# Side-chain substitutions in a minibinder against ribonuclease VapC

## The target and its site

VapC is a ribonuclease that serves as the toxin in bacterial toxin–antitoxin systems.

Target sequence: MYLLDTNVISALRRPERLPPAVAQWAGAMNADEFFISAISILEIEQGILAKARVDAATGEILRQWFEVDVLIPFEDRIIPVDTEVALKCAALHVPDRQPERDGLIAATALVHAMTVVTRNVADFERTGVAILNPWHGIM

The starting design is a minibinder of 84 residues: MPETEEDRERAREFYEELDEYLDENPDSLEPKDLLLARWQYRLKYPNIDPRDFDEFMDRFLDKHKGGKGFREYRKIRRRLRRRR

Predicted starting complex, target first:
């Protein structure tokens, strides 16, 4: 089971633009193996709202993509931040604080025994979560 | 990259599997399930025009007198095509 970080979800919007190895990895997976954190929903929505303020047409395109390709198809695969995730996240911030959103994503993956799929391995290395980077080192 | 004959052959296999599944489950699918299948198709065949999947689903709807979920999926899909 895979938890897609925010930038990976965005990259999968245009699979024809992915490097061939990444596209091969993504196409070999069953779509029901992919999960999304509620934190990534927050981040994508924030990005769409910000884009719409400066470019309404692009904002609308992204809005339709978000509804049709993310919110509806993954309705049952968006993982909330519940008490168990919050407790796990708090433990990741002690003794050393982490960026808060990355900590919540990592905590979500730890609670649900998922692998975080990310381009930014460094963001998650200190959390003990299983990490996969399809852009580098795919085996 | 342009679509290849290997891409088309793999897509035919995908359609055969999907057609069998939909024949067995014609009333159980919701728009979320059909949109997830469309999403997966685009990942598996990034070089094939996604309208191939849309045409397959339209033929399936005609073949089986599609249910409420297929009609709603079709409405949602039409919005996406207008805005891409």
């Amino acid at each position: 089971m895979y938890l897609l970080d925010t930038n990976v979800i965005s990259a999968l919007r245009r699979p024809e633009r992915l490097p061939p190895a990444v596209a091969q990895w993504a196409g070999a997976m069953n779509a029901d193996e992919f999960f999304i954190s509620a934190i990534s929903i927050l981040e994508i929505e924030q990005g769409i709202l910000a884009k719409a303020r400066v470019d309404a047409a692009t904002g609308e395109i992204l809005r339709q993509w978000f509804e049709v390709d993310v919110l509806i198809p993954f309705e049952d695969r968006i993982i909330p931040v519940d008490t168990e995730v919050a407790l796990k996240c708090a433990a990741l911030h002690v003794p050393d604080r982490q960026p808060e959103r990355d900590g919540l994503i990592a905590a979500t993956a730890l609670v649900h025994a998922m692998t975080v799929v990310t381009r930014n391995v460094a963001d998650f290395e200190r959390t003990g979560v299983a990490i996969l980077n399809p852009w580098h080192g795919i085996m | 990259m342009p679509e290849t004959e290997e891409d088309r052959e793999r897509a035919r296999e995908f359609y055969e599997e999907l057609d069998e599944y939909l024949d067995e489950n014609p009333d159980s699918l919701e728009p979320k399930d059909l949109l997830l299948a469309r999403w997966q198709y685009r990942l598996k065949y990034p070089n094939i025009d996604p309208r191939d999947f849309d045409e397959f689903m339209d033929r399936f709807l005609d073949k089986h007198k599609g249910g409420k979920g297929f009609r709603e999926y079709r409405k949602i899909r039409r919005r996406l095509r207008r805005r891409r």

The site combines nonpolar target residues, including L12, P15, A31, F34, V68, I72, P73 and F74, with the acidic E60, E67, D69, E75 and D76. The binder meets it mainly through helices 2 and 4. All structures and effects on binding described here come from computation, and none from experiment. Each design alters the best binder so far, called the incumbent, and is compared with it.

## Design 1: L43Y/K44A/L80I/R84M

With L43Y/K44A/L80I/R84M, computed binding goes down sharply. In the incumbent, L43 rests on target L12, P15 and A26, K44 hydrogen-bonds to the backbone of target G27, and L80 touches target V68, while R84 has no lasting partner. The variant cannot be placed reliably, so the cause is unresolved.

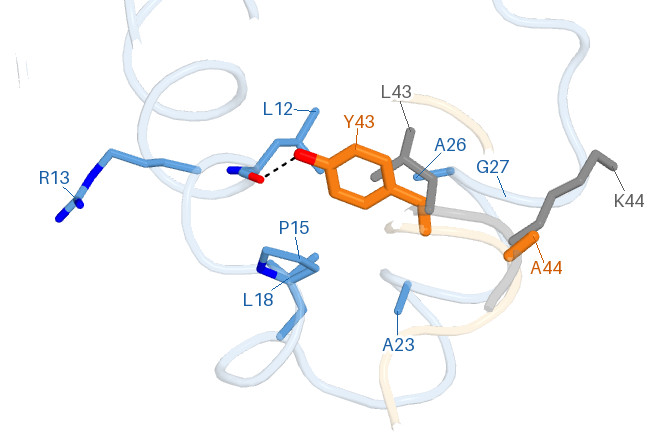
L43Y and K44A near target L12, P15, A26 and G27, with old side chains gray, new ones orange and target residues blue. Only one of the repeated predictions is pictured each time, with dashes for its possible hydrogen bonds; the description keeps to bonds found in a majority of the models.

## Design 2: W39L

W39L leaves computed binding about level. The tryptophan in helix 2 spans target L12, A31, F34, D69 and F74, whereas leucine reaches only F74. Compensation may come from binder L36, which now touches target D32, and binder Q40, which adds a hydrogen bond to the backbone of target M29. The incumbent stays.

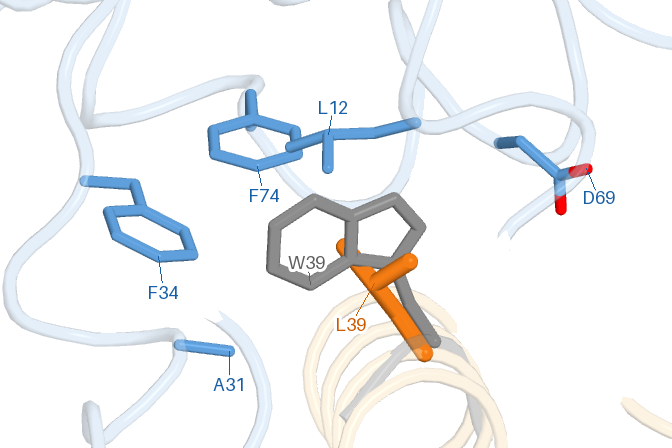
W39L beside target L12, A31, F34, D69 and F74.

## Design 3: K44F

Computed binding goes down with K44F. Phenylalanine still lies against target G27 but loses lysine's hydrogen bond to that backbone. A flexible polar side chain may suit the exposed backbone better than a ring.

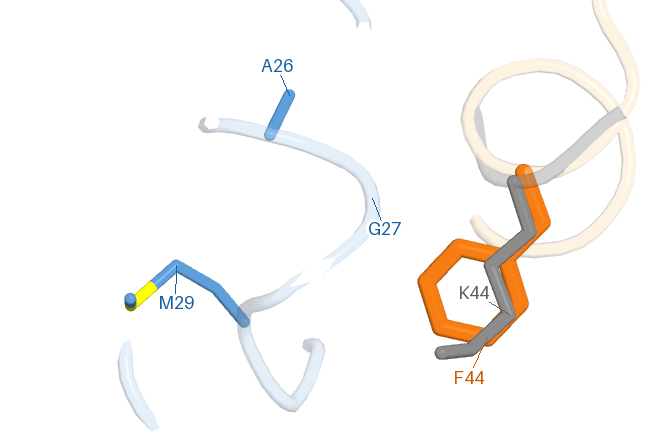
K44F beside target A26, G27 and M29.

## Design 4: A11R/L35G/W39L/R83N

A11R/L35G/W39L/R83N makes little difference to computed binding and is not kept. Position 11 stays off the interface, G35 only grazes target I72 and P73, L39 covers less than tryptophan, and N83 gives up the salt bridge to target E60. Binder R38 gains a salt bridge to target D69, which may help offset these losses.

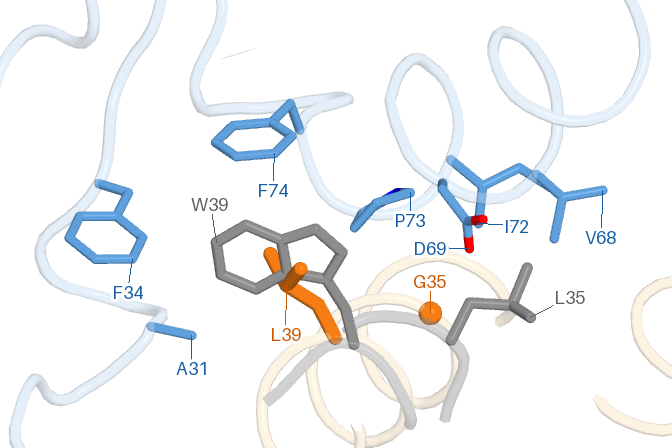
W39L and L35G near target A31, I72, P73 and F74.

## Design 5: L36P/R42N/L43Q/R79F

L36P/R42N/L43Q/R79F sends computed binding far down. No dependable pose emerges, but several causes are plausible. Proline can distort helix 2 where L36 meets target A31, P73 and F74, and glutamine makes position 43 polar. Replacing R42 and R79 also removes the charges paired with target D69 and E67, respectively.

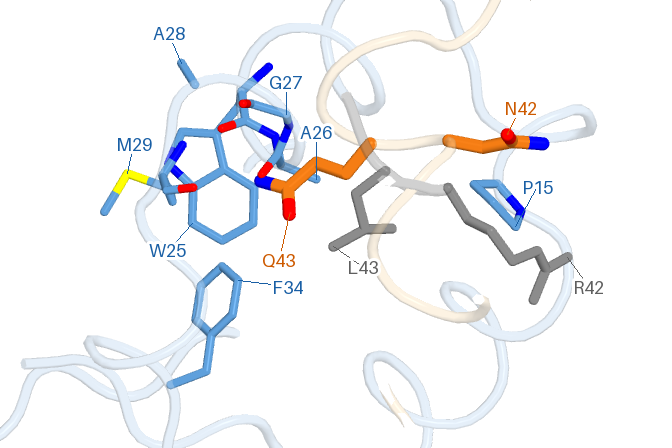
L43Q and R42N near target P15, A26 and F34, with the variant laid onto the earlier design's pose.

## Design 6: L35I

Under L35I, computed binding goes down. Leucine in helix 2 rests on target I72 and P73, whereas the isoleucine variant has no trustworthy placement. Branching nearer the backbone may fit this helical position less well.

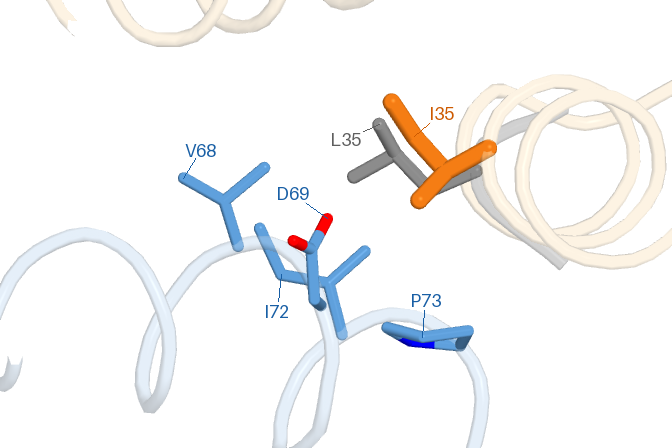
L35I beside target V68, I72 and P73.

## Design 7: K32Y/L35M/R42W/R79Y

K32Y/L35M/R42W/R79Y brings a large fall in computed binding and leaves the pose uncertain. Besides reshaping position 35, it puts aromatic rings in place of the basic residues paired with target D76, D69 and E67. Losing charge complementarity is a plausible cause, though no substitution is isolated.

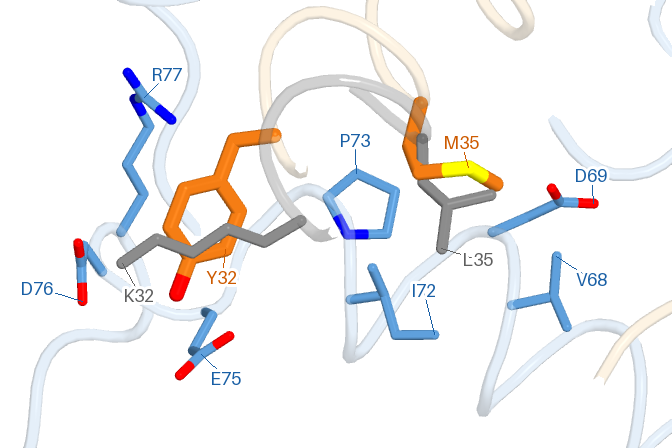
K32Y and L35M near target I72, P73, E75 and D76.

## Design 8: R83N

Computed binding holds roughly steady with R83N. In helix 4, a salt bridge to target E60 gives way to a hydrogen bond with target Q64, suggesting that this charge is dispensable. The incumbent is retained.

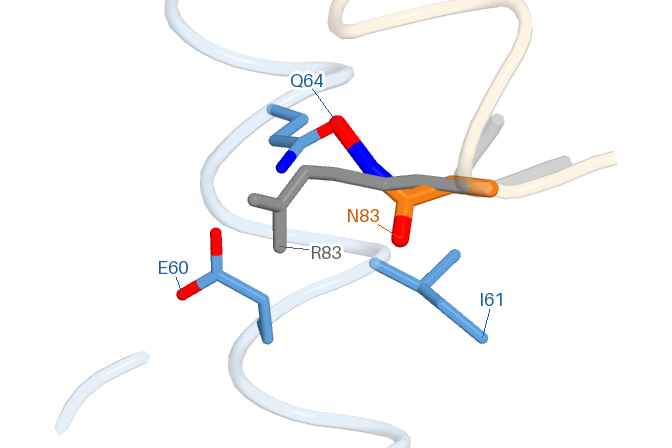
R83N beside target E60, I61 and Q64.

## Design 9: L36M/L43E/L80M/R83Q

With L36M/L43E/L80M/R83Q, computed binding drops steeply. Methionines replace the leucines on target P73 and V68, position 83 loses its charge, and glutamate enters the nonpolar patch at target L12 and P15. Burying that carboxylate could be costly, but no reliable pose supports the inference.

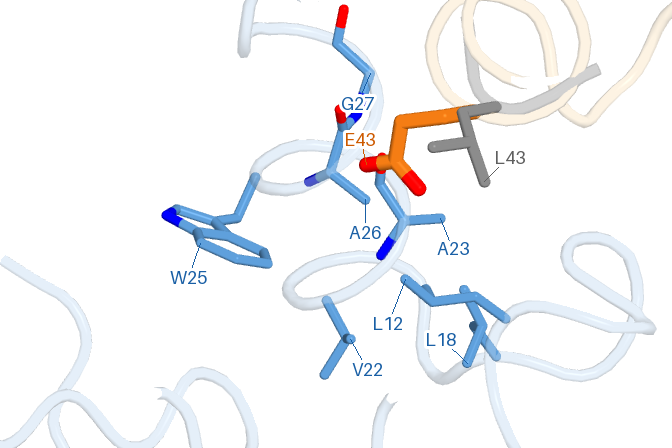
L43E near target L12, A23 and A26, with the variant laid onto the earlier design's pose.

## Design 10: L35A

L35A lowers computed binding. Alanine still touches target I72 and P73, and binder R38 gains a salt bridge to target D69, although binder R83 leaves target Q64. Reduced nonpolar burial may matter, but design 4 tolerates glycine here alongside other changes, so size is not the whole explanation.

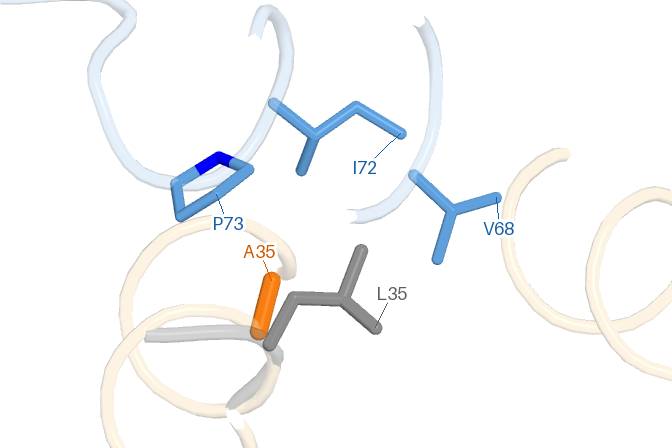
L35A beside target V68, I72 and P73.

## Design 11: R42Y/I76P/L80I/R83K

Computed binding goes down heavily with R42Y/I76P/L80I/R83K, and the binder's position becomes doubtful. Tyrosine cannot reproduce the salt bridge from R42 to target D69. Proline may also disrupt helix 4 where I76 meets target I72, and the milder changes at 80 and 83 cannot be judged separately.

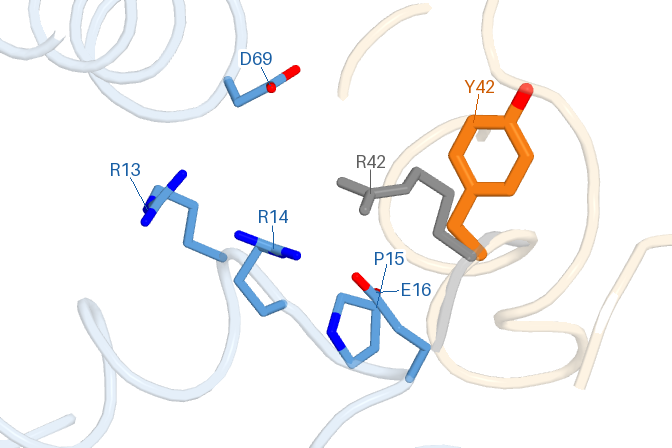
R42Y near target R13, P15 and D69.

## Design 12: R42K/L43W/P46A/L80T

R42K/L43W/P46A/L80T takes computed binding far below the incumbent's, with no settled pose. Lysine keeps the charge but lacks arginine's broad hydrogen-bonding group, which links target D69 and the backbone of target R13. Tryptophan may crowd target L12 and P15, while alanine and threonine offer less nonpolar surface to target P15 and V68.

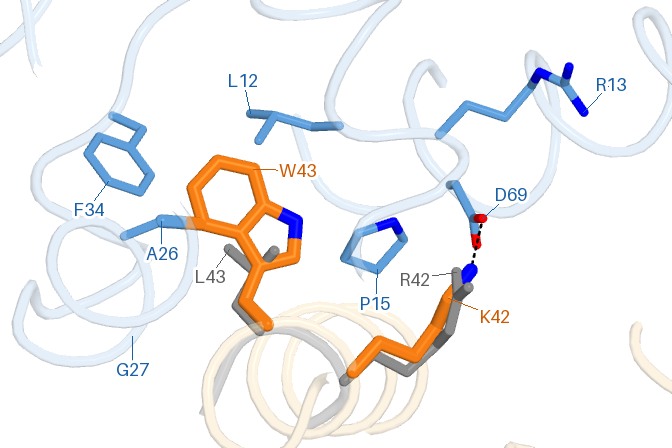
L43W and R42K near target L12, R13, P15 and D69.

## Design 13: D19A

With D19A, computed binding goes up sharply, and this design becomes the incumbent. Neither residue at this helix 1 position makes steady contact with the target. Elsewhere, binder R38 gains a salt bridge to target D69 and binder I76 loosens from target I72. That bridge also appears in designs 4 and 10, so contacts alone do not explain the gain. Alanine may stabilize the helix, or removing a negative charge may ease the approach to an acidic site.

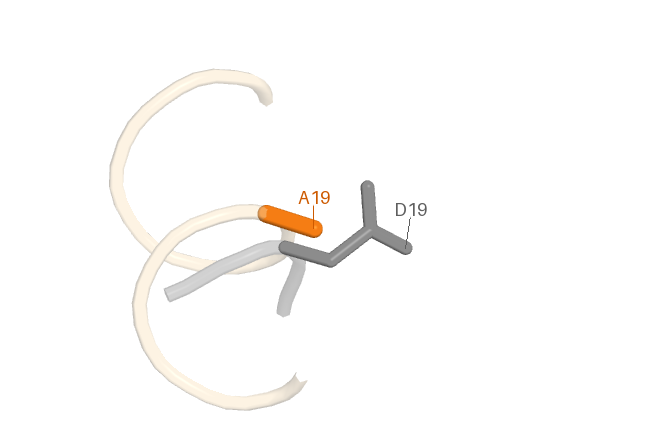
D19A, with no target residue close enough to be drawn.

## Design 14: K32R

K32R leaves computed binding essentially unchanged from the D19A incumbent. Arginine keeps the salt bridge to target D76, adds one to target E75 and reaches target P73. Exposed ion pairs may add little net benefit, and the incumbent stands.

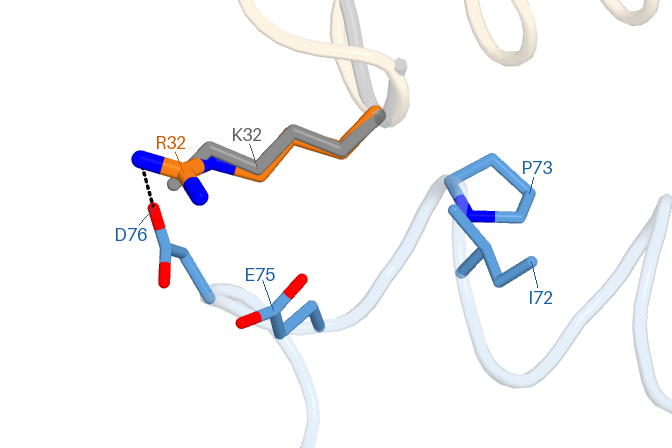
K32R beside target I72, P73, E75 and D76.

## Design 15: L35Y/P46L/I76N/R83N

A large drop in computed binding follows L35Y/P46L/I76N/R83N, and no convincing pose remains. Tyrosine may be too bulky where L35 fits against target V68, I72 and P73, and asparagine at 76 brings polarity to the same patch. Loop residue P46, which touches target P15 and E16, is also lost. R83N is a less likely cause, being neutral alone in design 8.

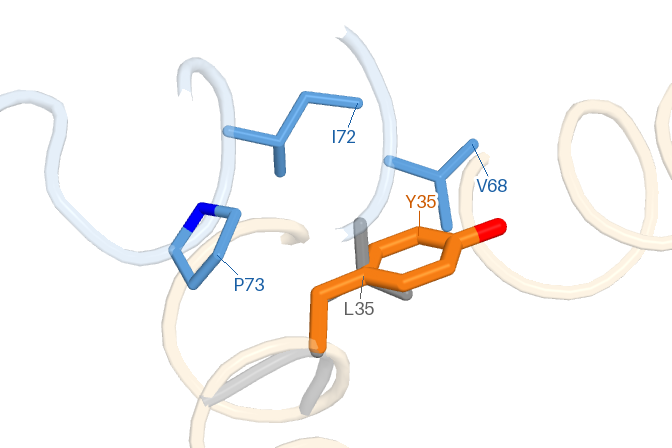
L35Y beside target V68, I72 and P73.

## Design 16: L35I/L36S/I76E/R79A

Computed binding goes down markedly with L35I/L36S/I76E/R79A, leaving the complex poorly defined. L35I is already unfavorable alone in design 6. Here serine also removes nonpolar bulk from target P73 and F74, glutamate adds negative charge near target V68 and I72, and alanine cannot pair with target E67.

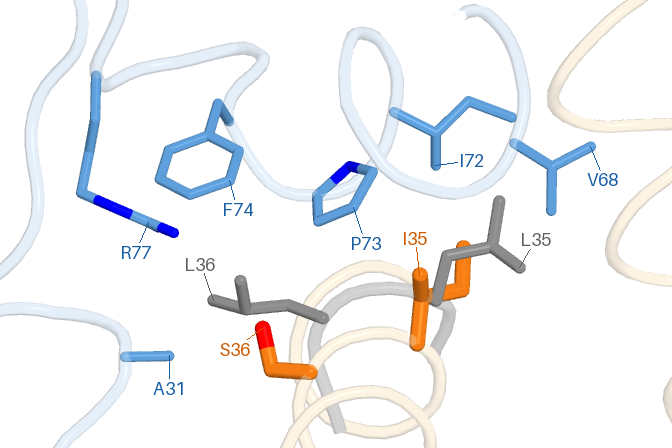
L35I and L36S near target A31, I72, P73 and F74.

## Design 17: P31L/K32R/W39L/I76V

P31L/K32R/W39L/I76V raises computed binding, and all these substitutions join D19A in the incumbent. L31 packs against target I72, which proline only brushes, and V76 settles onto target V68. R32 pairs with target E75 and D76. L39 keeps only target F74, while binder Q40 gains hydrogen bonds to the backbone of target M29 and A31, and binder K44 loses its own to target G27.

K32R and W39L are each neutral alone, so improved nonpolar packing at 31 and 76 is an attractive explanation, but neither is tested separately.

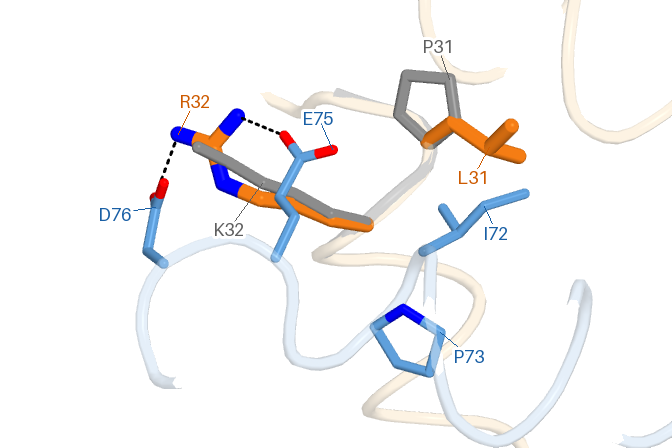
K32R and P31L near target I72, P73, E75 and D76.

## Design 18: L22I

Computed binding goes down with L22I. This helix 1 position has no steady target contact in either form, and the contact binder R42 regains with target P15 does not explain a loss. Isoleucine may disturb the binder's own fold.

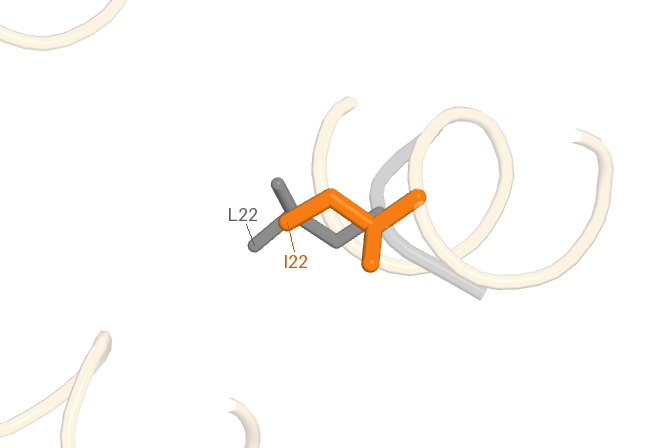
L22I, with no target residue close enough to be drawn.

## Design 19: L43Y/K44S/P46M/L80I

L43Y/K44S/P46M/L80I pulls computed binding down a long way. Y43 still meets target L12 and P15, S44 hydrogen-bonds to the backbone of target G27, and M46 trades target E16 for A23. I80 largely withdraws from target V68. That loss may contribute, but the contacts do not readily account for so large a decline.

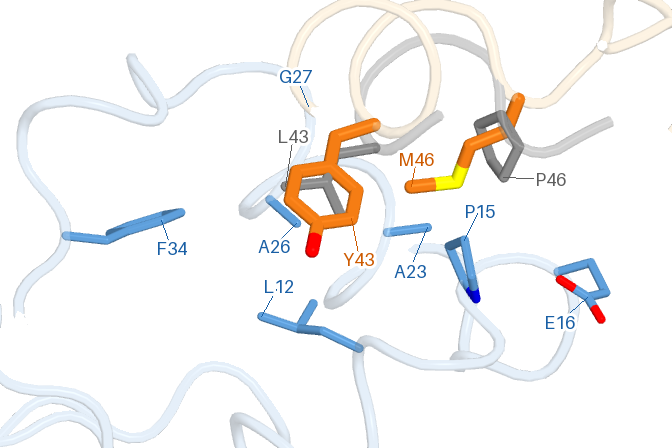
L43Y and P46M near target L12, P15, E16 and A23.

## The resulting binder

The best binder is design 17, which carries D19A/P31L/K32R/W39L/I76V. Its computed binding is far above that of the starting design, and its interface is predicted with confidence.

Final sequence: MPETEEDRERAREFYEELAEYLDENPDSLELRDLLLARLQYRLKYPNIDPRDFDEFMDRFLDKHKGGKGFREYRKVRRRLRRRR

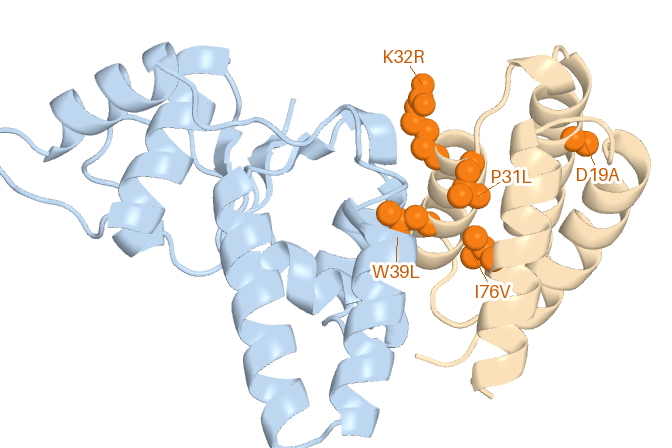
The final complex, with the target pale blue, the binder pale orange and side chains that differ from the start as orange spheres.

## What the predictions favor

The predictions favor medium-sized aliphatic side chains on the target's nonpolar patches. Binder L31, L35, L36, V76 and L80 cover the surface around target V68, I72 and P73, while L43 and P46 cover the region of target L12 and P15. Leucine suffices at binder position 39, against target F74.

Polar residues complete the modelled interface. Binder R38 and R42 pair with target D69, R79 with target E67, and lysine or arginine at 32 with target D76. Binder Q40 hydrogen-bonds to exposed target backbone, and position 83 accepts asparagine. Away from the interface, alanine is strongly preferred to aspartate at binder position 19.

On their own, isoleucine or alanine at binder position 35, phenylalanine at 44 and isoleucine at 22 lower computed binding. The predictions also discourage new prolines within the contact helices and replacement of binder L36, R42, L43, P46, R79 or L80, although that evidence comes only from combined substitutions.